The target is the phytanoyl-CoA dioxygenase PhyH from Actinomycetes.

Target sequence: MDIEGFVRDGHVVIRRAFDADVAAACRAVIWTALRSHGIDRADRGTWRIPKVEVECPPGGPFAAAAGGAALLDAVDALIGAGRWRAPIPAHGGMPVKFPSEDWPGGTGWHIEGNWWGGEDYWTDVRSTGRGLTAFFLFSDIGPDDAPTRLVSGSHLFVPPLLAAAGPAGMSGTAVAERLRPSVLHRPVTHATGRAGDVYLLHPFMVHTATWPHSGTTPRMMSQPGIAVPDGFDLDGTDPSPVARAIVQGLTLAPER

Starting nanobody (VHH) binder, numbered sequentially along the chain: QVQLVESGGGLVQAGGSLRLSCAASGRTDNLDSIGWFRQAQGKEREFVATIIFISRKGYYTNSVKGRFTISRDDATNTVYLQMNSLKPEDTAIYYCAAKGLFNTGPYKDEEGYDYWGQGTQVTVSS

The two are predicted to dock like this:
Amino acid sequence: MDIEGFVRDGHVVIRRAFDADVAAACRAVIWTALRSHGIDRADRGTWRIPKVEVECPPGGPFAAAAGGAALLDAVDALIGAGRWRAPIPAHGGMPVKFPSEDWPGGTGWHIEGNWWGGEDYWTDVRSTGRGLTAFFLFSDIGPDDAPTRLVSGSHLFVPPLLAAAGPAGMSGTAVAERLRPSVLHRPVTHATGRAGDVYLLHPFMVHTATWPHSGTTPRMMSQPGIAVPDGFDLDGTDPSPVARAIVQGLTLAPER
Amino acid sequence: QVQLVESGGGLVQAGGSLRLSCAASGRTDNLDSIGWFRQAQGKEREFVATIIFISRKGYYTNSVKGRFTISRDDATNTVYLQMNSLKPEDTAIYYCAAKGLFNTGPYKDEEGYDYWGQGTQVTVSS
């Protein structure tokens, strides 16, 4: 795993973090959950809505997906062993995207917020509550399958805004809106891959959905947070790559 | 940052064809799509077609489906609108528009586009 690439770009992918048969079992559970929304795998005429949020039970194949050694070693390397709260909830945050010409809209560019602030989810410069965001790919996600867009290196521009917001923090969508001029020319990575891949994102990674889904099969991906309840220490003593990137972002901006 | 130059407009008889071109220059590596809007005299500017760069697929307003084809030449950063079986109702000023990667607006709406060409007149005589 490329640690310095993570600090620079704000994301890394763990290829084959879980087996194809585990991914298939996850997809079977997702298809079962979709039936309660009137959606049948065998009847494409029921795929009438571009995006459906599903609730899947914890455990089972999702626990297997989250329990692979390669993934756990990567999370330990990025956050620090013993510093994050297991298990990783691979079942959570599950928008299923269907083939459609529709552009239903969405949140826009944002970073993930860590607590409900009344109108949006909020975060702070310590990333209290979140050490990483994980994208679990349960289906193959190609260029046609509405892949998530990541702004590589954008996480480095976030810390000065959050520091200026003070201990109360700031809304994740407000962060992205204020960063718009700073990130417009940065490289964009599309979170593509095969079923079994996991993307690990810095908590301040600026990202957005893409539309429309011009492929032929539903995009099935979860995007849970990996919990770090107390956030990170920013005094320069925290060796974790996540904290190092926050500190590096603070030194990039004109502070004084 | 992105400059769009249109060409190919003109006068054509009903049933005829025209090909519009939109050459893009500048920071074209940060674009999601390039499309076409049109404005007939006395009407609001309306969506015609767009091509999404990552998927390479074209999307069209209903009145032009089957008659218009949008395509992209990556080597020259040029997007083409092939307009066949033209009707007097297609008479309008045609504008090329580019959507940046950071614009999350719908591809059917003007607000979904950040850069605009000057427009080229297409006139279809009956």
């Amino acid at each position: 795993m490329d640690i310095e690439g993570f600090v620079r770009d704000g994301h890394v992918v763990i290829r084959r973090a879980f087996d194809a048969d585990v991914a298939a079992a996850c997809r079977a559970v997702i298809w079962t959950a979709l039936r309660s929304h009137g959606i049948d795998r065998a009847d494409r005429g029921t795929w009438r809505i571009p995006k459906v949020e599903v609730e899947c039970p914890p455990g089972g194949p999702f626990a297997a997906a989250a329990g692979g050694a390669a993934l756990l070693d990567a999370v330990d390397a990025l956050i620090g062993a013993g510093r994050w709260r297991a298990p990783i909830p691979a079942h959570g945050g599950m928008p299923v995207k269907f083939p459609s010409e529709d552009w239903p809209g969405g949140t826009g560019w944002h970073i993930e917020g860590n607590w409900w602030g009344g109108e949006d989810y909020w975060t702070d410069v310590r990333s209290t509550g979140r050490g990483l965001t994980a994208f679990f790919l349960f289906s193959d996600i190609g260029p046609d399958d509405a892949p998530t867009r990541l702004v590589s290196g954008s996480h480095l521009f976030v810390p000065p805004l959050l520091a200026a917001a003070g201990p109360a923090g700031m809304s994740g969508t407000a962060v992205a809106e204020r960063l718009r001029p700073s990130v417009l020319h940065r490289p964009v990575t599309h979170a593509t891959g095969r079923a079994g891949d996991v993307y690990l994102l810095h908590p301040f990674m600026v990202h957005t959905a893409t539309w429309p889904h011009s492929g032929t099969t539903p995009r099935m991906m979860s995007q849970p947070g990996i919990a770090v309840p107390d956030g990170f220490d920013l005094d320069g003593t925290d060796p974790s790559p996540v904290a190092r990137a926050i500190v590096q972002g603070l030194t990039l901006a004109p502070e004084r | 940052q992105v400059q769009l130059v249109e060409s190919g407009g003109g006068l054509v008889q009903a049933g005829g064809s025209l090909r519009l071109s939109c050459a893009a220059s500048g920071r074209t590596d940060n674009l999601d799509s390039i499309g076409w809007f049109r404005q007939a005299q006395g009407k609001e500017r309306e969506f015609v077609a767009t091509i999404i760069f990552i998927s390479r697929k074209g999307y069209y307003t209903n009145s032009v489906k089957g008659r218009f084809t949008i395509s992209r030449d990556d080597a020259t950063n040029t997007v083409y609108l092939q307009m066949n079986s033209l009707k007097p109702e297609d008479t309008a000023i045609y504008y090329c528009a580019a959507k940046g990667l950071f614009n999350t607006g719908p591809y059917k709406d003007e607000e979904g586009y950040d850069y605009w060409g000057q427009g080229t007149q297409v006139t279809v005589s009956s």

All structures and binding effects described here are computed, not measured, and may be mistaken.

The first trial changes binder Asp32 to Asn, Tyr59 to Phe and Leu101 to Asp. Asp32 forms a salt bridge with target Arg149, Tyr59 rests against target Glu101 and Pro212, and Leu101 against target Arg149 and Val188. Together, the substitutions are predicted to hurt binding, so the starting design remains the baseline. No reliable pose emerges, but neutralizing Asp32 plausibly costs the salt bridge.

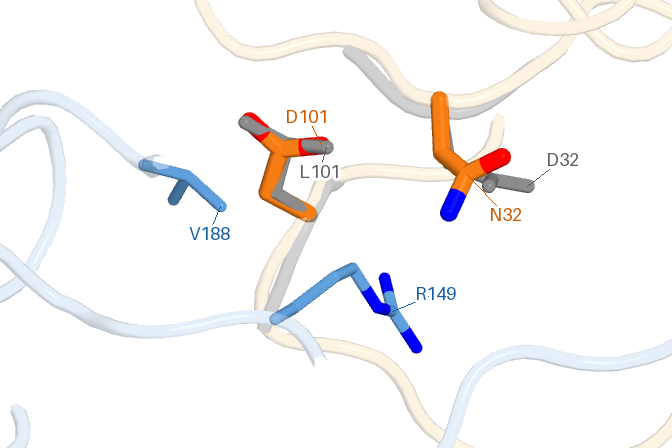
Leu101 to Asp and Asp32 to Asn, with old side chains in gray, new ones in orange, and target Arg149 and Val188 in blue. Here and below, any dashes link polar atoms that lie close in one sampled model; the text goes by what most predictions agree on, which may be fewer bonds.

The second trial changes Asp32 to Tyr, Ser55 to Tyr and Asn103 to His. Asp32 pairs with target Arg149, Ser55 touches target Asp144, and Asn103 has no steady partner. If these substitutions are applied, binding is expected to go down. The variant cannot be placed with confidence; the lost charge or crowding by two bulky rings may be responsible.

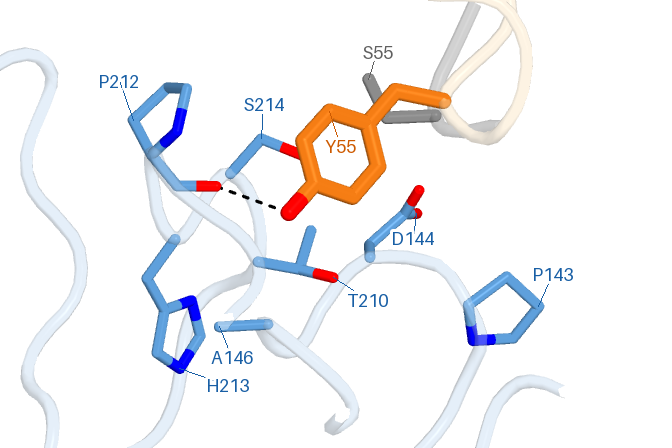
Ser55 to Tyr, near target Pro143, Asp144, Pro212 and Ser214.

The third trial changes Ile54 to Arg, Tyr59 to Trp and Pro106 to Lys. Ile54, in CDR2, contacts target Pro143 and His190, Tyr59 meets target Glu101 and Pro212, and Pro106, in CDR3, lies against target Trp103. The predicted effect is weaker binding. The new contacts are uncertain, although long, charged side chains probably suit these ring surfaces poorly.

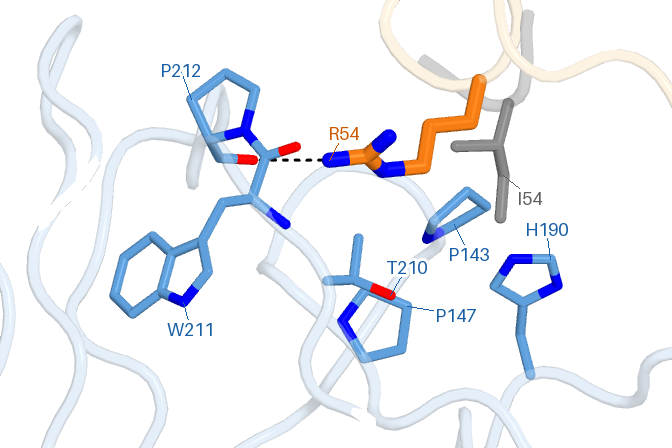
Ile54 to Arg, near target Pro143, Pro147, His190 and Trp211.

The fourth trial changes Ile54 to Val, Lys57 to Gln and Tyr107 to Asn. Ile54 touches target Pro143 and His190, and Lys57 pairs with target Asp144 beside Ser214. Tyr107 contacts target Pro212 and hydrogen-bonds to the backbone of target Glu101. Modelled binding seems weaker than for the baseline. No dependable structure results, but smaller side chains and a lost salt bridge could both contribute.

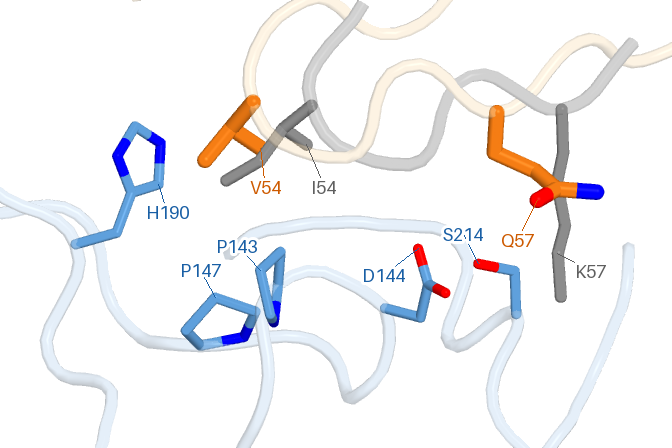
Ile54 to Val and Lys57 to Gln, with target Pro143, Asp144, His190 and Ser214.

The fifth trial changes Ile54 to Phe, Lys57 to Arg and Leu101 to Gln. Their respective target partners are Pro143 and His190, Asp144 and Ser214, and Arg149 and Val188. This variant is predicted to bind more tightly and becomes the baseline. Phe54 keeps the old contacts and reaches target Thr192, while Arg57 retains the salt bridge and adds a hydrogen bond to target Ser214. Gln101 touches only target Val188. The broader ring and the extra hydrogen-bond donors of arginine may outweigh reduced packing around target Arg149, though neither is tested alone.

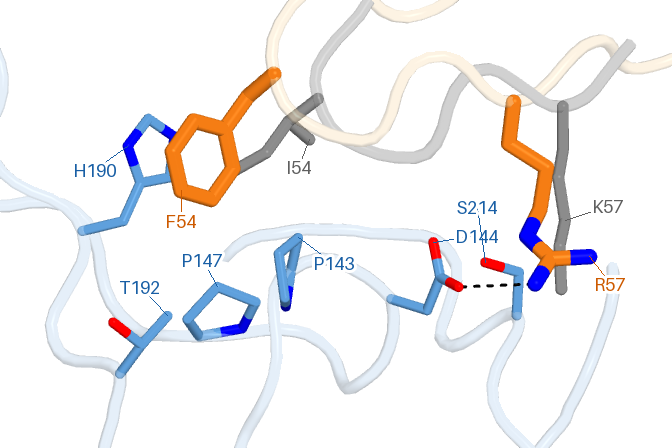
Ile54 to Phe and Lys57 to Arg, with target Pro143, Asp144, His190, Thr192 and Ser214.

The sixth trial changes Asp32 to Ser, Arg57 to Lys and Asn103 to Phe. Asp32 and Arg57 form salt bridges with target Arg149 and Asp144, respectively, while Asn103 grazes target Arg180. Computed binding is much lower, with no trustworthy pose. Serine cannot keep the ion pair, and lysine may forfeit the hydrogen bond to target Ser214.

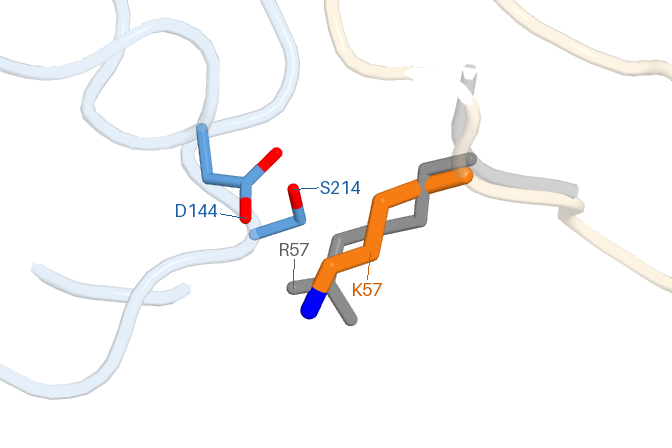
Arg57 to Lys, beside target Asp144 and Ser214.

The seventh trial changes Phe54 to Pro and Lys108 to His. Phe54 covers target Pro143, His190 and Thr192, whereas Lys108 only brushes target Glu101. The pair is predicted to hurt binding severely. The bound arrangement is unresolved, but proline would remove the aromatic surface and could distort CDR2.

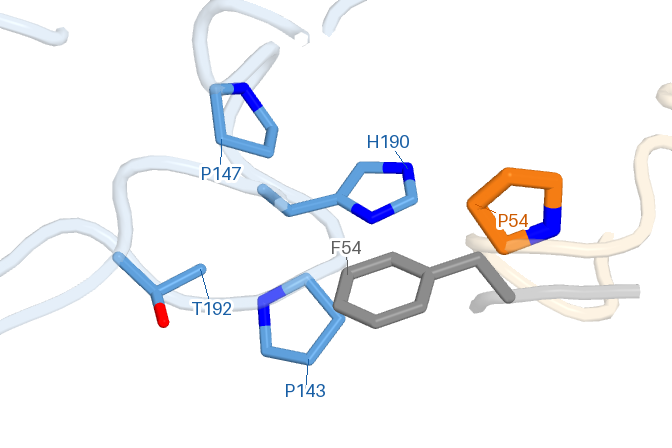
Phe54 to Pro, with target Pro143, Pro147, His190 and Thr192.

The eighth trial changes Phe54 to Leu, Phe102 to Val and Tyr107 to Phe. Phe54 occupies the patch around target Pro143, Phe102 sits among target Trp109, Val151, Val183 and Leu184, and Tyr107 contacts target Glu101, Trp103 and Pro212. With these substitutions, binding is expected to fall. The new contacts cannot be assigned, but shrinking two hydrophobic side chains at once may leave too little packing.

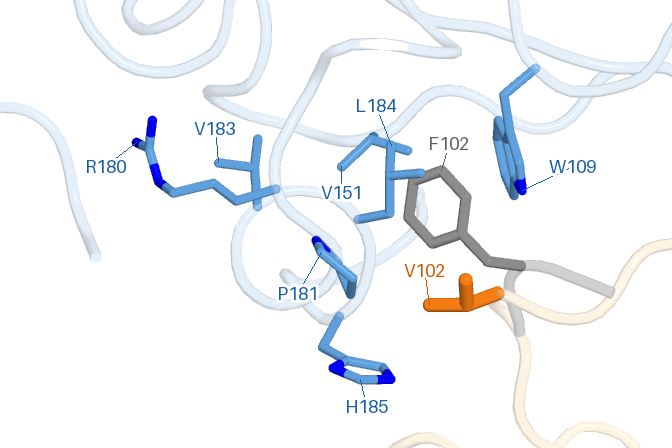
Phe102 to Val, among target Trp109, Val151, Val183 and Leu184.

The ninth trial changes Phe54 to Met, Arg57 to Trp and Tyr59 to Phe, all in CDR2. Phe54 lies on the target's Pro143 patch, Arg57 pairs with target Asp144, and both Arg57 and Tyr59 hydrogen-bond to target Ser214. The modelled effect is far weaker binding, without a convincing pose. Losing the salt bridge and the ring at position 54 together is a plausible cause.

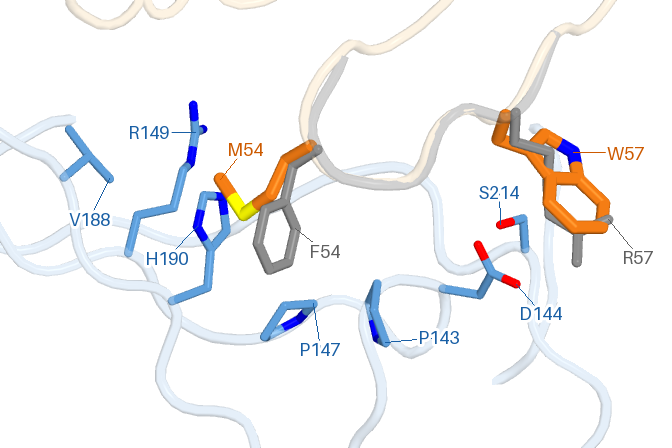
Arg57 to Trp and Phe54 to Met, overlaid on the earlier design's pose, with target Pro143, Asp144, His190 and Ser214.

The tenth trial changes Asn30 to Ser and Phe54 to Ile. Asn30, in CDR1, touches target His185, and Phe54 spans target Pro143, His190 and Thr192. Predicted binding appears far below the baseline, and the geometry is uncertain. Isoleucine does not reach target Thr192 in the starting design, which suggests that the ring matters, although Ser30 may share responsibility.

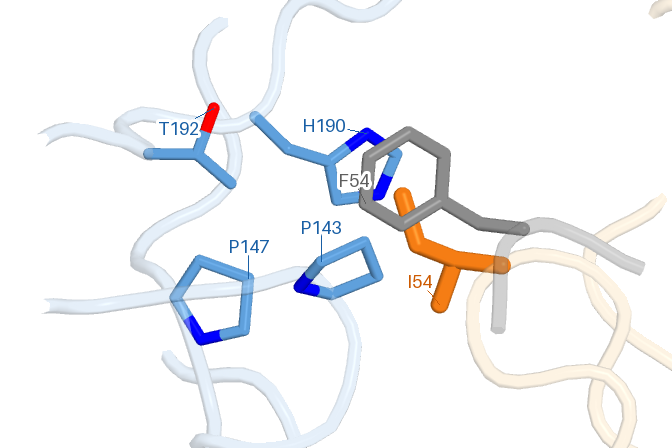
Phe54 to Ile, with target Pro143, Pro147, His190 and Thr192.

The eleventh trial changes Tyr59 to Leu and Gly112 to Ala. Tyr59 rests on target Pro212 and hydrogen-bonds to target Ser214, while Gly112 makes no lasting contact. The variant is computed to bind more tightly, and both substitutions are carried forward. Leu59 keeps the proline contact, and Ala112 still has no steady partner. Hydrogen bonds to target Ser214, Trp103 and Glu101 disappear, so the contacts do not explain the gain.

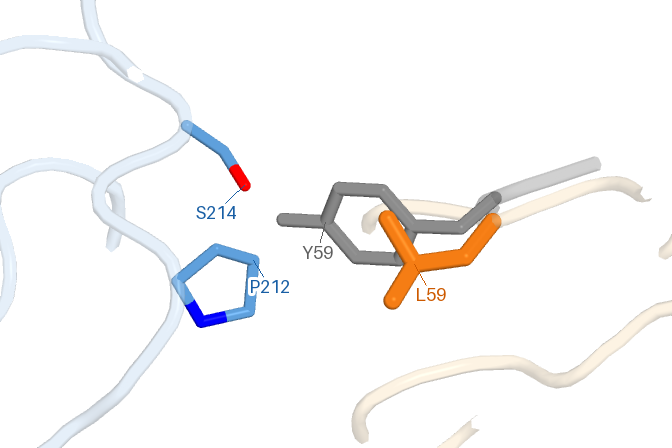
Tyr59 to Leu, beside target Pro212 and Ser214.

The twelfth trial changes Ser55 to Ala, Gln101 to His and Pro106 to Gly. Ser55 touches target Pro143 and Asp144, Gln101 target Val188, and Pro106 target Trp103. For this combination, predicted binding is sharply lower. No pose is credible enough to interpret, but glycine may loosen CDR3 and remove its packing against the tryptophan.

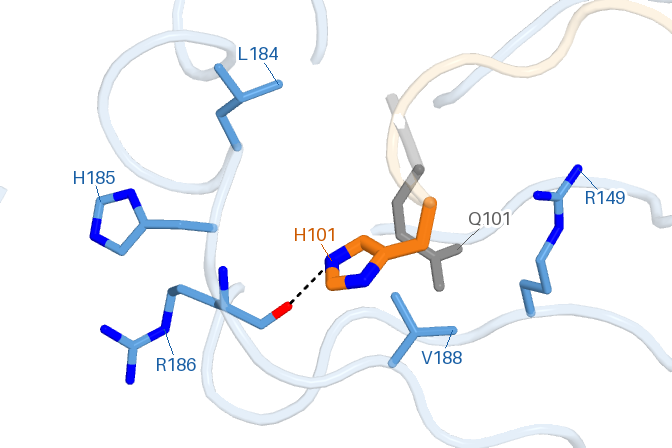
Gln101 to His, near target Arg149, Leu184, His185 and Val188.

The thirteenth trial changes Asn30 to Arg, Phe54 to Ile and Phe102 to Gly. Asn30 now hydrogen-bonds to target Leu184 and His185, Phe54 covers the target's Pro143 patch, and Phe102 contacts target Trp109, Val183 and Leu184. The set is predicted to harm binding greatly. The complex is poorly defined, though removing the side chain at position 102 probably leaves a hydrophobic site empty.

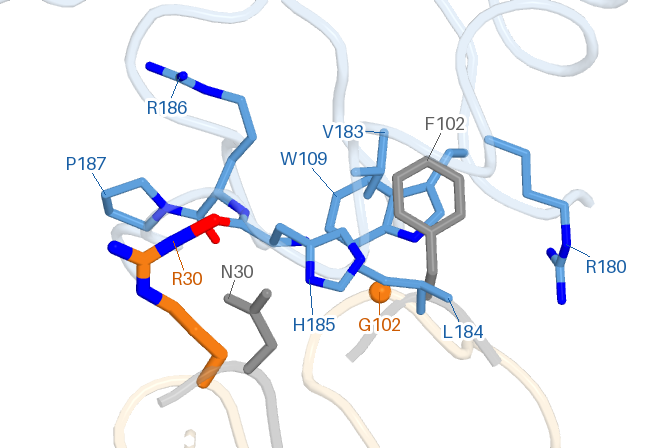
Phe102 to Gly and Asn30 to Arg, with target Trp109, Val183, Leu184 and His185.

The fourteenth trial changes Phe54 to Asp, Leu59 to Val and Phe102 to Ile. The old residues meet the target around Pro143, Pro212 and Trp109, respectively. If all three are replaced, binding is expected to drop steeply. No reliable placement is found. One possible cause is the cost of burying a negative charge where the Phe54 ring lies, close to target Asp144.

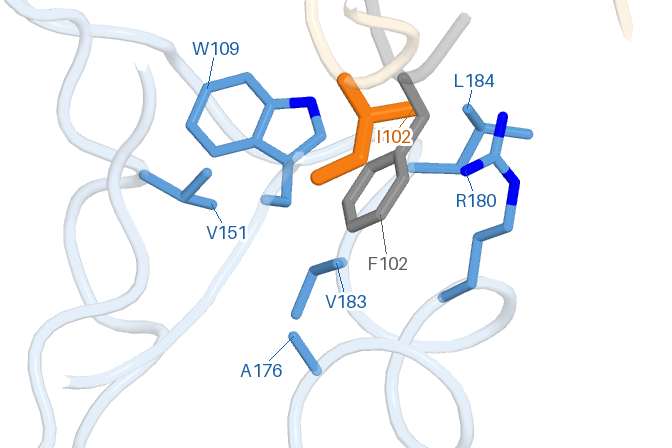
Phe102 to Ile, among target Trp109, Val151, Val183 and Leu184.

The fifteenth trial changes Phe54 to His, Phe102 to Arg and Gly105 to Ala. The phenylalanines occupy the patches around target Pro143 and Trp109, and Gly105 lightly touches target Trp103. The predicted effect is much weaker binding. The new contacts remain unknown, but polar or charged groups are probably poor replacements on these largely nonpolar surfaces.

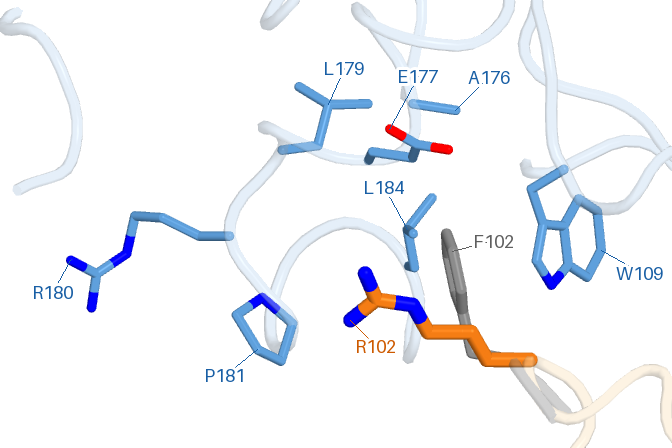
Phe102 to Arg, near target Trp109, Arg180, Pro181 and Leu184.

The sixteenth trial changes Phe102 to Ile, Tyr107 to Phe and Lys108 to Asn. Phe102 lies against target Trp109, Val183 and Leu184, Tyr107 against target Pro212, and Lys108 scarcely reaches target Glu101. Modelled binding seems stronger, making this variant the baseline.

The pose shifts. Ile102 keeps a backbone hydrogen bond to target Trp109 and contacts target Pro181, Leu184 and His185. Phe107 touches target Thr210 and pairs backbone to backbone with target Trp211. Asn108 hydrogen-bonds to the target backbone at Glu101, as Gln101 does at Leu184 and Arg186, while binder Lys99 comes close to the like-charged target Arg149. The new hydrogen bonds may underlie the gain. Ile102 and Phe107 each appear earlier in rejected variants that also lose Phe54, which suggests that their context matters.

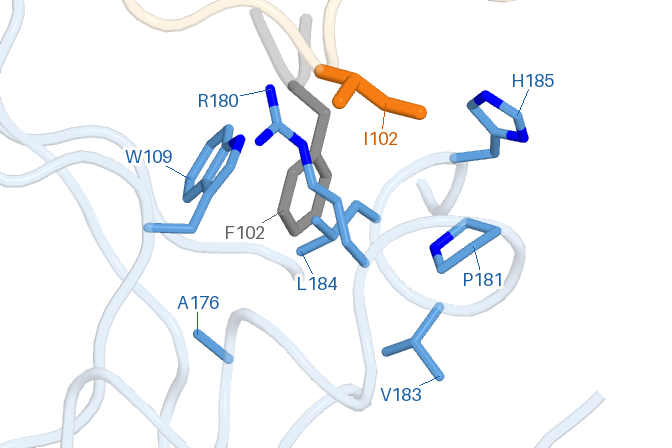
Phe102 to Ile, with target Trp109, Pro181, Leu184 and His185.

The seventeenth trial changes Asn30 to Thr, Lys99 to Gln and Gly100 to Ser. Asn30 touches target His185, Lys99 lies near target Arg149, and Gly100 has no steady partner. Predicted binding is higher, and the substitutions are kept. Thr30 maintains the contact with target His185, Ser100 adds a hydrogen bond to it, and Gln99 makes no lasting contact. Relief of charge repulsion and the added bond may both help, despite lost contacts with target Pro147, Arg149 and Val188 elsewhere in the binder.

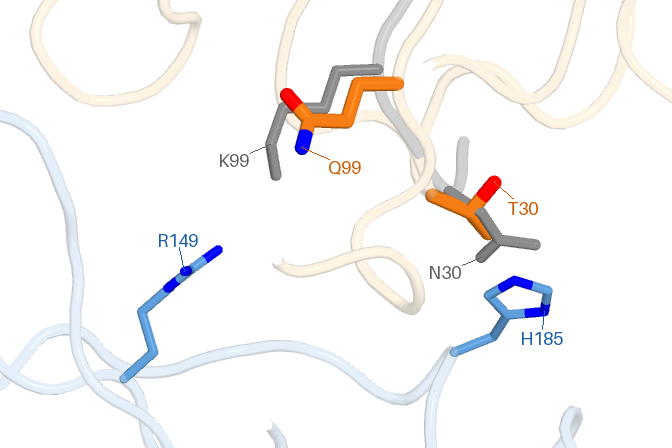
Asn30 to Thr and Lys99 to Gln, with target Arg149 and His185.

This variant is the best overall. It combines the substitutions of the fifth, eleventh, sixteenth and seventeenth trials, has a confidently modelled interface, and is predicted to bind far better than the starting design.

Final sequence: QVQLVESGGGLVQAGGSLRLSCAASGRTDTLDSIGWFRQAQGKEREFVATIIFFSRRGLYTNSVKGRFTISRDDATNTVYLQMNSLKPEDTAIYYCAAQSQINTGPFNDEEAYDYWGQGTQVTVSS

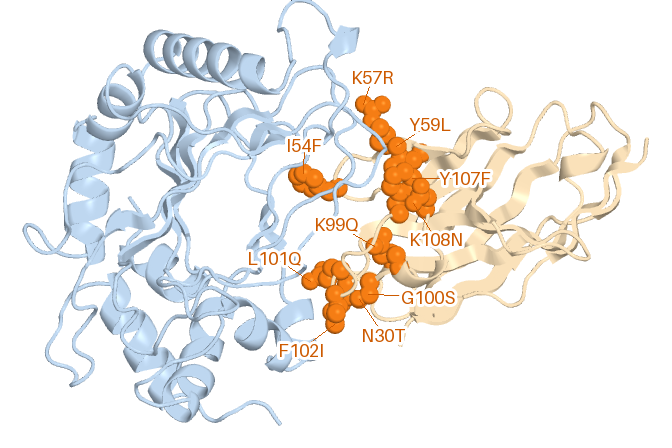
The whole final complex, with the target in pale blue, the binder in pale orange, and side chains that differ from the start as orange spheres.

The predictions favor a binder that combines hydrophobic packing with complementary charges, although every substitution is tested in a group and individual preferences remain inferences. In CDR2, they favor a nonpolar aromatic ring at position 54 against target Pro143, His190 and Thr192, a small serine at 55, and leucine at 59 against target Pro212. Binder Asp32, Arg57 and the framework residue Lys65 supply salt bridges to target Arg149, Asp144 and Glu101, respectively.

In CDR3, they favor neutral hydrogen-bonding residues at positions 100 and 101 beside target Leu184 to Arg186, supported by Thr30 from CDR1. Position 102 suits a substantial hydrophobic side chain, which need not be aromatic. Binder Thr104 rests against target Gly108, Trp109 and Thr208, and the rings of binder Pro106 and Phe107 cover target Trp103, Trp211 and Pro212. The predictions argue against neutralizing positions 32 or 57, replacing Phe54 with smaller or more polar residues, placing glycine or a positive charge at 102 or 106, and leaving a positive side chain beside target Arg149.